# A nanobody against an acyl-CoA thioesterase

The surface this nanobody covers is assembled from separate stretches of the target chain: a loop and strand near the N terminus, a helix further along, and the C-terminal helix with its short tail. The target is an acyl-CoA thioesterase from Actinomycetota.

Target sequence: MTDVDLTDPGGYRHWVAETVRFSDTDMVGHVNNVAFAAYVETGRVAYGMALASEAFDAGTRLNVVLRRLELDFVAEAHYPARLRVGSRLLRLGRTSYTIGTGVFADDRCLATSVGVLVVVGPDGPMPIGGRAREVMTAALP

Starting nanobody, 113 residues: DVQLQASGGGSVQAGGSLRLSCVASQNISDFLFMGWYRQVPGSQRERVALILNGKLLYAGSVEGRFTISRDNAKNSIYLQMNNLKPEDSAVYYCRAFFGSEYWGQGTQVTVSS

Predicted starting complex, target first:
């Protein structure tokens, strides 16, 4: 998905709330870059769990590792703030998938992220097939 | 907090039809997914039909016989069940995902031979 605009809040159907903590800010009140990785993680994990609930049978133990995380910082945030974190599926490979994420204050984009995750079984990376592939293919744009 | 209200269950003879409805307390265009699940006592709930990102998914056992649809103006999804079989007898639940998982109360479908 080469031209997906992650800064557009209209591109997301999965949202979680986040709150800027005082400890997230530097001495001048700007949210530090590491805090954005945490906000992104909150959204990415919740989205992955939502998809997994349809992709796999109840009680399935799934091991997923984050292979790559890219962050783009678009605008500064300050304390206090209420944020919402949007997530969407960008790409589905044989053993991996890519989640796009946007961090917003209302409709103003503060950061975007692209994360590549790998499904891992007992013998290493595991193919995404069957029901899981059907569900995740439907989640693609 | 999202509330889901499922209805439309009942008793029918094999080969008959029923239409289930599920109304949500808020705008369903914002939901990640909505769908129908069914459960026979002593078994796990099974996926019947799902709307995800505008695409429709069906369990193999109902494909060609059941149709899921939605009406955003009424905040509702529907399950049209045709050519019903005794093995379709179950409690049917609607489910939605909007930040969290929400389940409706079940509606009983009973198909007689």
């Amino acid at each position: 998905m080469t031209d997906v605009d992650l800064t557009d809040p209209g591109g997301y159907r999965h949202w979680v709330a986040e709150t800027v903590r005082f400890s997230d800010t530097d001495m001048v009140g700007h949210v530090n870059n590491v805090a954005f990785a945490a906000y992104v993680e909150t959204g990415r994990v919740a989205y992955g769990m939502a998809l997994a609930s349809e992709a796999f049978d109840a009680g399935t133990r799934l091991n997923v590792v984050l292979r790559r995380l890219e962050l783009d910082f678009v605008a500064e945030a300050h304390y206090p703030a209420r944020l919402r974190v949007g997530s969407r599926l960008l790409r589905l490979g044989r053993t991996s998938y890519t989640i796009g994420t946007g961090v917003f204050a209302d409709d103003r984009c503060l950061a975007t992220s692209v994360g590549v995750l790998v499904v891992v079984g007992p013998d290493g990376p595991m193919p995404i097939g069957g029901r899981a592939r059907e569900v995740m293919t439907a989640a693609l744009p | 907090d999202v509330q889901l209200q499922a209805s439309g269950g009942g008793s029918v003879q094999a080969g008959g039809s029923l239409r289930l409805s599920c109304v949500a307390s808020q705008n369903i265009s914002d939901f990640l997914f909505m769908g129908w699940y069914r459960q026979v006592p002593g078994s796990q709930r099974e996926r019947v039909a799902l709307i995800l990102n505008g695409k429709l998914l069906y369990a193999g056992s109902v494909e060609g016989r059941f149709t899921i649809s939605r009406d955003n103006a009424k905040n509702s999804i529907y399950l049209q069940m045709n050519n019903l079989k005794p093995e379709d007898s179950a409690v049917y639940y609607c489910r939605a995902f909007f930040g969290s998982e929400y389940w409706g109360q079940g509606t009983q479908v009973t198909v007689s031979s």

Every structure and binding change here comes from a computational model that judges predicted interfaces, and none is measured. Residues are numbered sequentially along each chain, without an antibody numbering scheme.

At the start, the binder's CDR1 lies by target R13, H14 and Y47, and its CDR2 covers the C-terminal helix. Binder F33, Y37, R47, L50 and R95 gather around target E54. Each mutant makes one or two swaps in the current lead, the best binder design so far.

## The binder's loops and the ends of the target chain

The G54D+F97Y mutant is predicted to outperform the starting design in binding. In CDR2, the glycine has no stable partner, whereas the aspartate forms a salt bridge with target R13. In CDR3, the tyrosine rests against target H14 and A50 as the phenylalanine did, keeping the ring and adding a hydroxyl. Some polar contacts disappear elsewhere, including the salt bridge from binder R47 to target D57. The swaps arrive together, so neither can claim the gain, and both are carried forward.

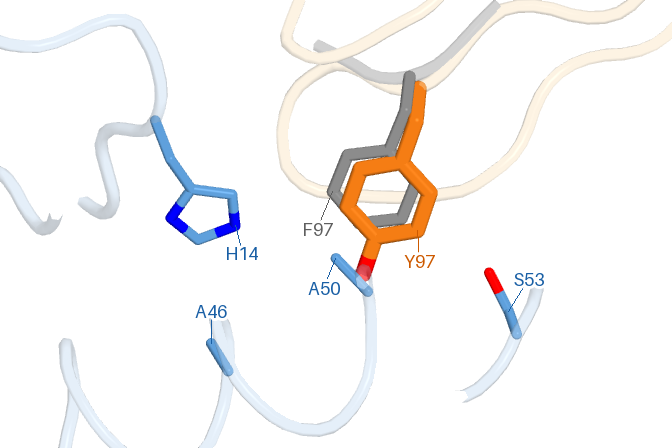
F97Y beside target H14, A46, A50 and S53, with the old side chain gray, the new one orange and target residues blue. In every panel, a dashed line is a polar contact in that particular model; some don't hold up in repeat predictions, and the text doesn't count them.

Next to the current lead, D30Y+R95N is predicted to bind far worse. Binder D30, in CDR1, only grazes target R13, but R95, in CDR3, makes a salt bridge to target E54 and a hydrogen bond to target S53. The mutant cannot be placed reliably on the target. A short, neutral asparagine cannot replace that salt bridge, which is a plausible cause, although the tyrosine may contribute.

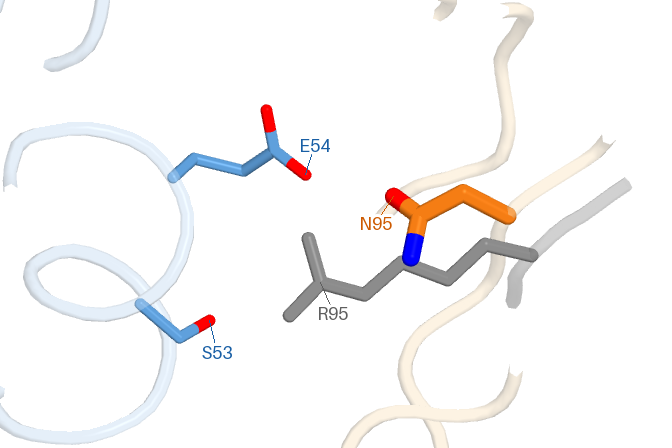
R95N with target S53 and E54.

K55R in the binder is expected to be about on par with the current lead. The CDR2 lysine lies against target A138. Arginine keeps that contact and adds hydrogen bonds to the backbone of target T137, A138, L140 and P141. Its guanidinium group suits the free carbonyls at a helix end, yet the extra bonds bring no clear computed gain, and the lead keeps its lysine.

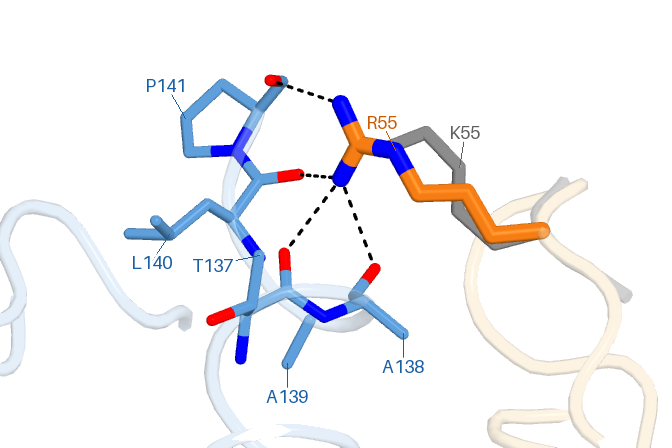
K55R with target residues T137 through P141.

The D30K mutant's modelled binding surpasses the current lead's. Both the old and the new CDR1 side chain merely brush target R13. The contacts do not explain the gain, and placing a positive charge near an arginine is hardly an obvious benefit. D30K joins the lead.

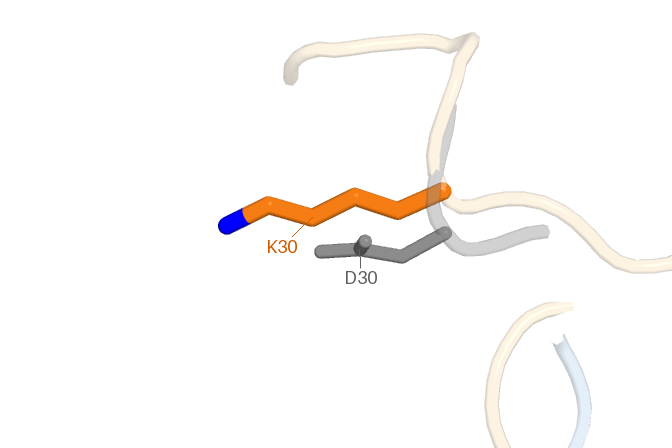
D30K, with no target residue near enough to be drawn.

## The helical face and its rim

Compared with the current lead, L32H+R95I binds far worse in the prediction. In the lead, L32 of CDR1 nestles against target H14 and Y47, while binder R95 holds target S53 and E54. No dependable arrangement emerges for the mutant. Histidine makes a hydrophobic contact more polar and isoleucine removes a charge, so either swap could be responsible.

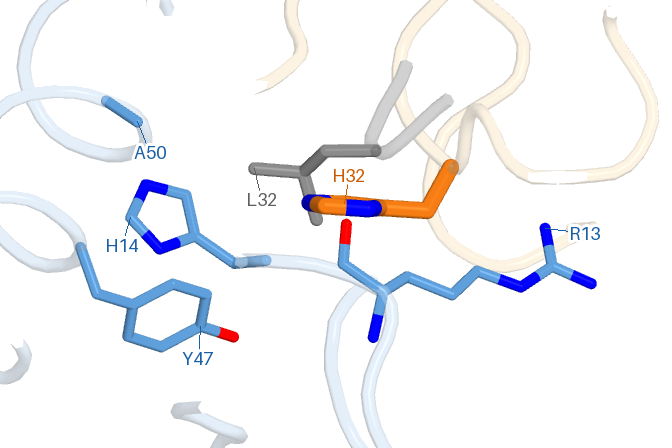
L32H, laid onto the earlier design's pose, with target R13, H14, Y47 and A50.

G99L likely makes a poorer binder than the current lead, according to the model. The CDR3 glycine hardly reaches target W15, and leucine gains a contact with target V16. An added contact is thus no guarantee of improvement. Glycine allows backbone shapes that other residues resist, and the loop may need that freedom.

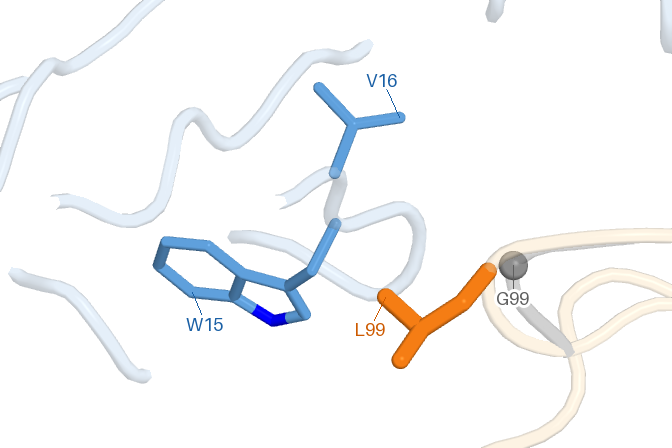
G99L with target W15 and V16.

The L57W mutant's predicted binding falls far below the current lead's. Binder L57, in CDR2, fits against target E134, V135 and A138 on the C-terminal helix. With tryptophan there, the model finds no convincing complex. Both side chains are hydrophobic, so the likely problem is shape: a broad, rigid indole may not fit where leucine does.

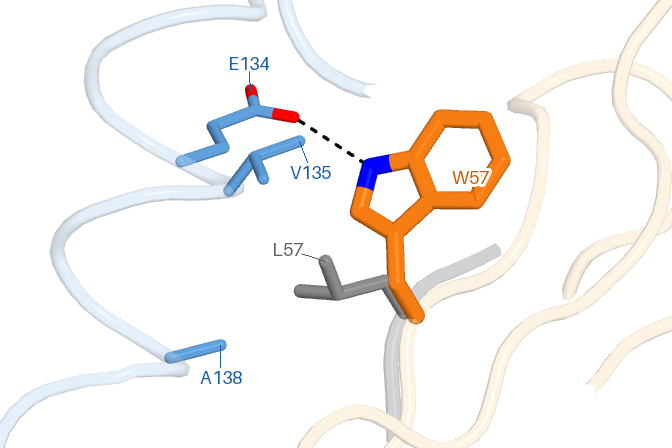
L57W with target E134, V135 and A138.

Set beside the current lead, L32Y+F33M is computed to bind worse. In CDR1, the tyrosine keeps leucine's contacts with target H14 and Y47, reaches target R13 and L51, and hydrogen bonds to Y47. Methionine keeps phenylalanine's contact with target E54 and adds target A50. Elsewhere, binder K55 gains a hydrogen bond to the backbone of target L140, but binder Y97 loses its hold on target H14. The larger residue at 32 may displace that ring, though the two swaps cannot be separated.

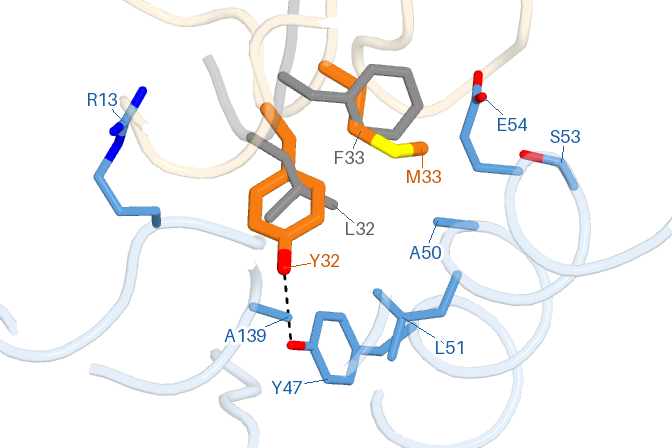
L32Y+F33M with target R13, Y47, A50, L51, S53, E54 and A139.

F31Y+L57N is expected to give a much poorer binder than the current lead. Binder F31, in CDR1, only skims target R13, while L57 covers target E134, V135 and A138. The mutant's position on the target is too uncertain to read contacts from. Polar asparagine seems a poor match for valine and alanine, but the change at 31 may matter too.

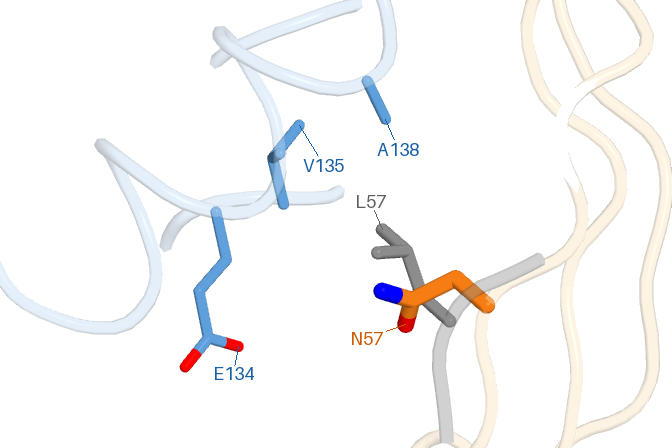
L57N with target E134, V135 and A138.

In predicted binding, R95Y underperforms the current lead by a wide margin. Tyrosine still hydrogen bonds to target E54, but the salt bridge and the bond to target S53 are gone. Binder F33 gains contacts with target A50 and L51, and binder R47 loses one with target R131. This swap isolates position 95, and it suggests that a neutral hydrogen bond is no substitute for a positive charge beside the glutamate.

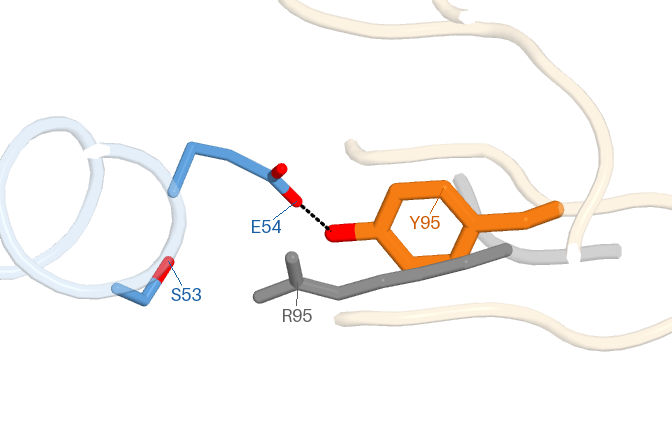
R95Y with target S53 and E54.

## The target's tail and its N-terminal loop and strand

Next to the current lead, K55R+F98R is predicted to bind far better. Where lysine only leans on target A138, R55 again adds hydrogen bonds to the backbone of target T137, A138, L140 and P141. In CDR3, F98 has no lasting contact, whereas R98 makes a backbone-to-backbone hydrogen bond with target W15. Binder L32 gains a similar bond with target R13, and binder F33 meets target A50. Binder R47 lets go of target R131, and binder R95 of target S53.

Since K55R alone made little difference in an earlier lead, the gain probably comes from F98R or from the combination. The new bond at 98 uses the main chain, so arginine may act indirectly by changing how the loop sits. Both swaps are carried forward.

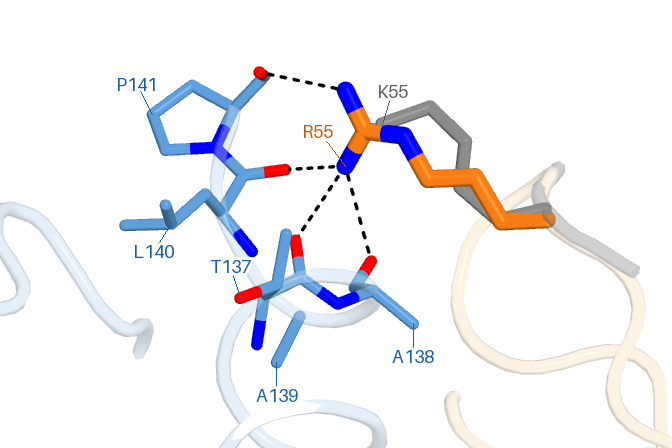
K55R with target T137, A138, A139, L140 and P141.

N53W+D54Y is likely a far poorer binder than the current lead, as modelled. Binder N53 links two parts of the site, touching and hydrogen bonding with both target R13 and A139, while binder D54 pairs with R13. The mutant yields no trustworthy complex. Two bulky aromatics probably crowd this CDR2 turn and strip away its polar contacts.

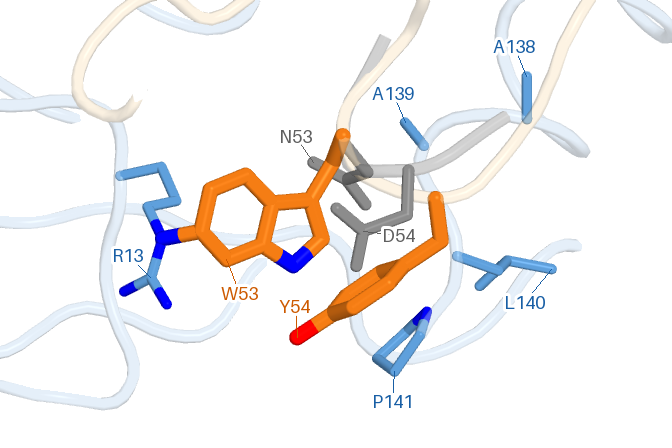
N53W+D54Y with target R13 and A138 through P141.

The computed binding of L32Y+L57H trails the current lead's by a long way. In the lead, L32 lies against target R13, H14 and Y47, and L57 against target E134, V135 and A138. With polar rings replacing both leucines, the binder has no reliable placement. This agrees with the earlier losses involving these positions, without showing which swap costs more.

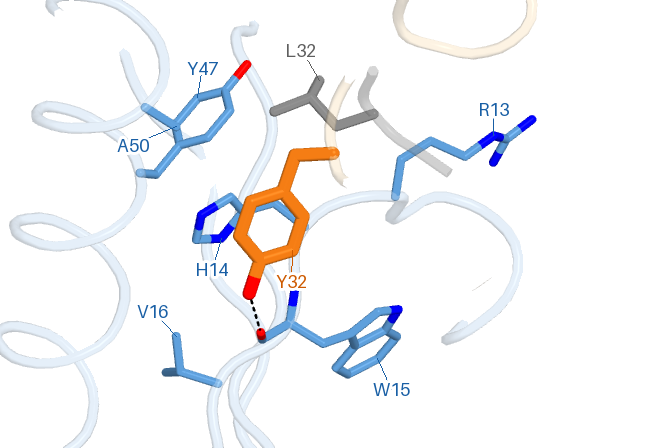
L32Y with target R13, H14, W15, V16, Y47 and A50.

Against the current lead, F31S is predicted to bind far worse. Phenylalanine and serine alike make only glancing contact with target R13. The mutant even gains a salt bridge from binder R47 to target E134 and a hydrogen bond from binder R95 to target S53, so the contacts do not account for the loss. One possibility is that the ring supports the shape of CDR1.

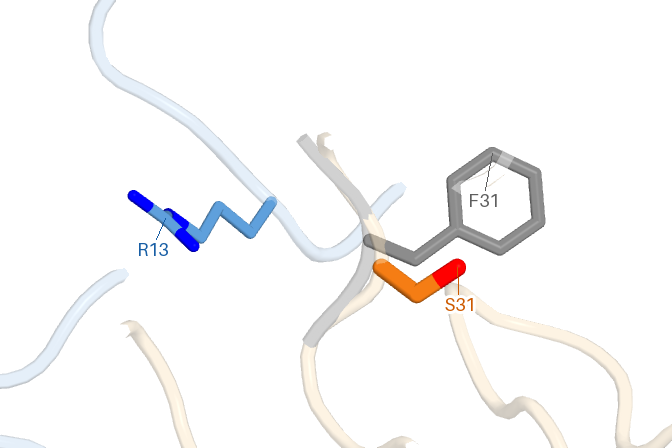
F31S with target R13.

G99I is expected to make a much weaker binder than the current lead. Glycine sits at the fringe of target H14 and W15, and isoleucine only grazes W15. Farther off, binder L32 loses its backbone bond and packing with target R13, and binder F33 leaves target A50, although binder R95 regains target S53. As with leucine, a bulky residue at 99 may reshape CDR3, here apparently disturbing CDR1 as well.

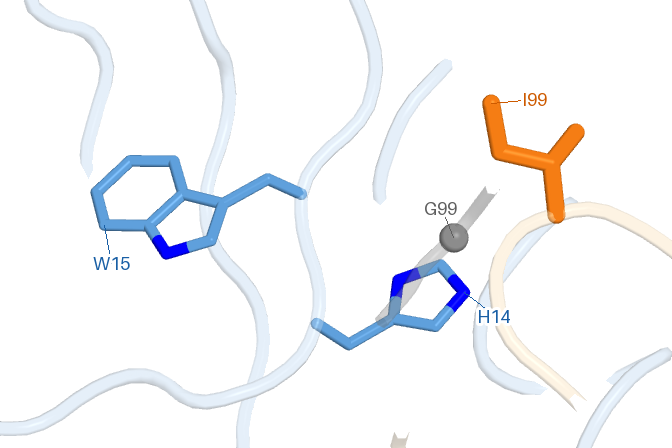
G99I with target H14 and W15.

## Around target E54 and R13

R95Y, now made in the lead that carries K55R+F98R, falls far short of that lead in predicted binding. Arginine's salt bridge with target E54 is lost, and this time tyrosine finds no stable partner. Binder N53 gains a hydrogen bond to the backbone of target A138, but binder Y37, R55 and L57 lose contacts with target E54, P141 and V135, respectively. A large loss in two backgrounds strengthens the case for the charge pair.

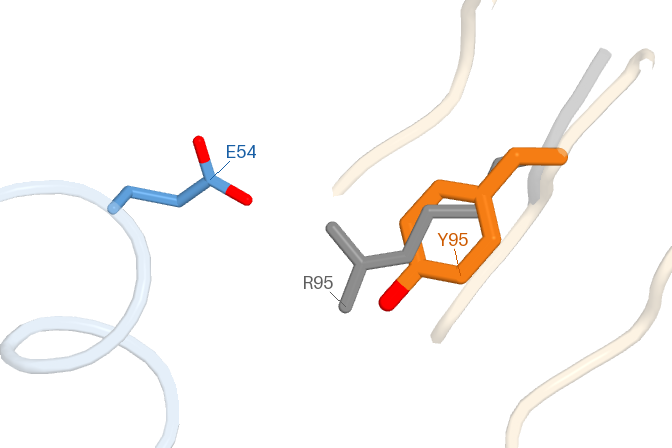
R95Y with target E54.

Next to the current lead, D54N is modelled to bind about equally well. The binder's salt bridge to target R13 dwindles to a light touch. Meanwhile the backbone of binder F31 gains a hydrogen bond to R13, and binder K30 comes close to that like charge. The salt bridge therefore seems dispensable here, perhaps because the arginine finds another partner. The lead keeps its aspartate.

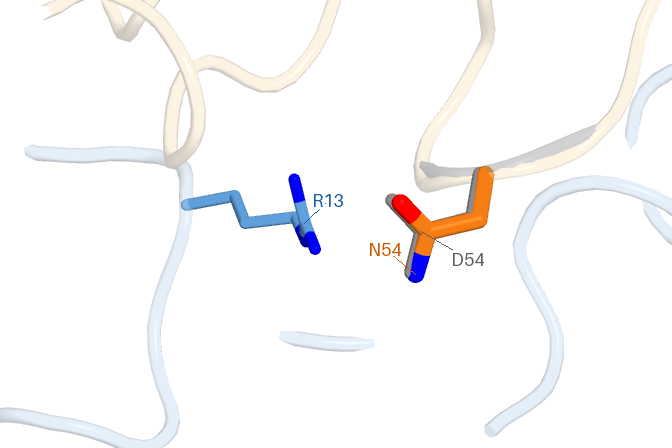
D54N with target R13.

L32F+L50A is predicted to be a far poorer binder than the current lead. Binder L32 fits against target R13, H14 and Y47, and L50, in CDR2, flanks target E54. The model cannot settle on a position for the mutant. Phenylalanine may overfill one spot while alanine leaves a gap at the other, and either could be enough.

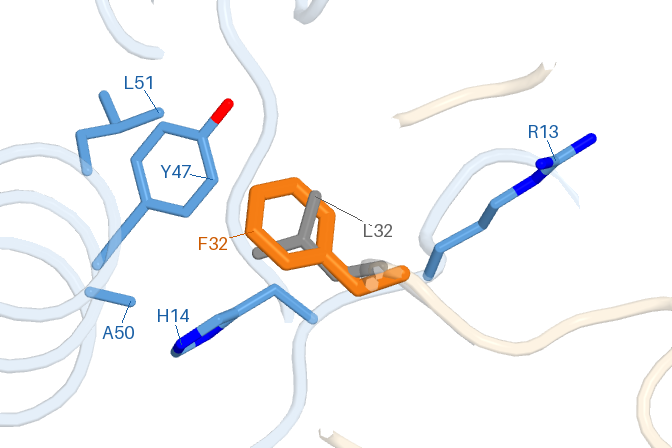
L32F with target R13, H14, Y47, A50 and L51.

## The whole interface

The best design overall is the lead produced by K55R+F98R. It carries D30K+G54D+K55R+F97Y+F98R, has a confidently modelled interface, and is predicted to bind far better than the starting nanobody.

Final sequence: DVQLQASGGGSVQAGGSLRLSCVASQNISKFLFMGWYRQVPGSQRERVALILNDRLLYAGSVEGRFTISRDNAKNSIYLQMNNLKPEDSAVYYCRAYRGSEYWGQGTQVTVSS

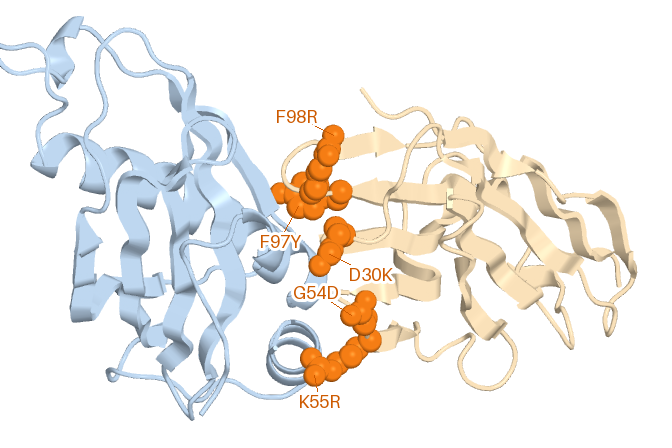
The whole final complex, with the target pale blue, the binder pale orange and side chains that differ from the start as orange spheres.

The predictions favor a binder that meets target E54 with arginine at 95, surrounded by binder F33, Y37, R47 and L50. They favor leucine at 57 against the C-terminal helix and at 32 against target H14 and Y47, although position 32 is only ever changed alongside another. An aromatic ring at binder 97 covers target H14 and A50, and in the final model its tyrosine also hydrogen bonds to H14.

Around that core, the predictions favor arginines at binder 55 and 98 together, one reaching the backbone of the target's tail and the other pairing its main chain with target W15. Small polar residues suit binder 53 and 54, with no clear need for a charge at 54, and lysine is preferred to aspartate at 30.

The changes to avoid, on this computed evidence, are removing the charge at binder 95, putting rings or polar groups at 32 or 57, and filling 53 and 54 with aromatics. Binder F31 and G99 are also best kept: they scarcely meet the target, yet replacing either lowers predicted binding.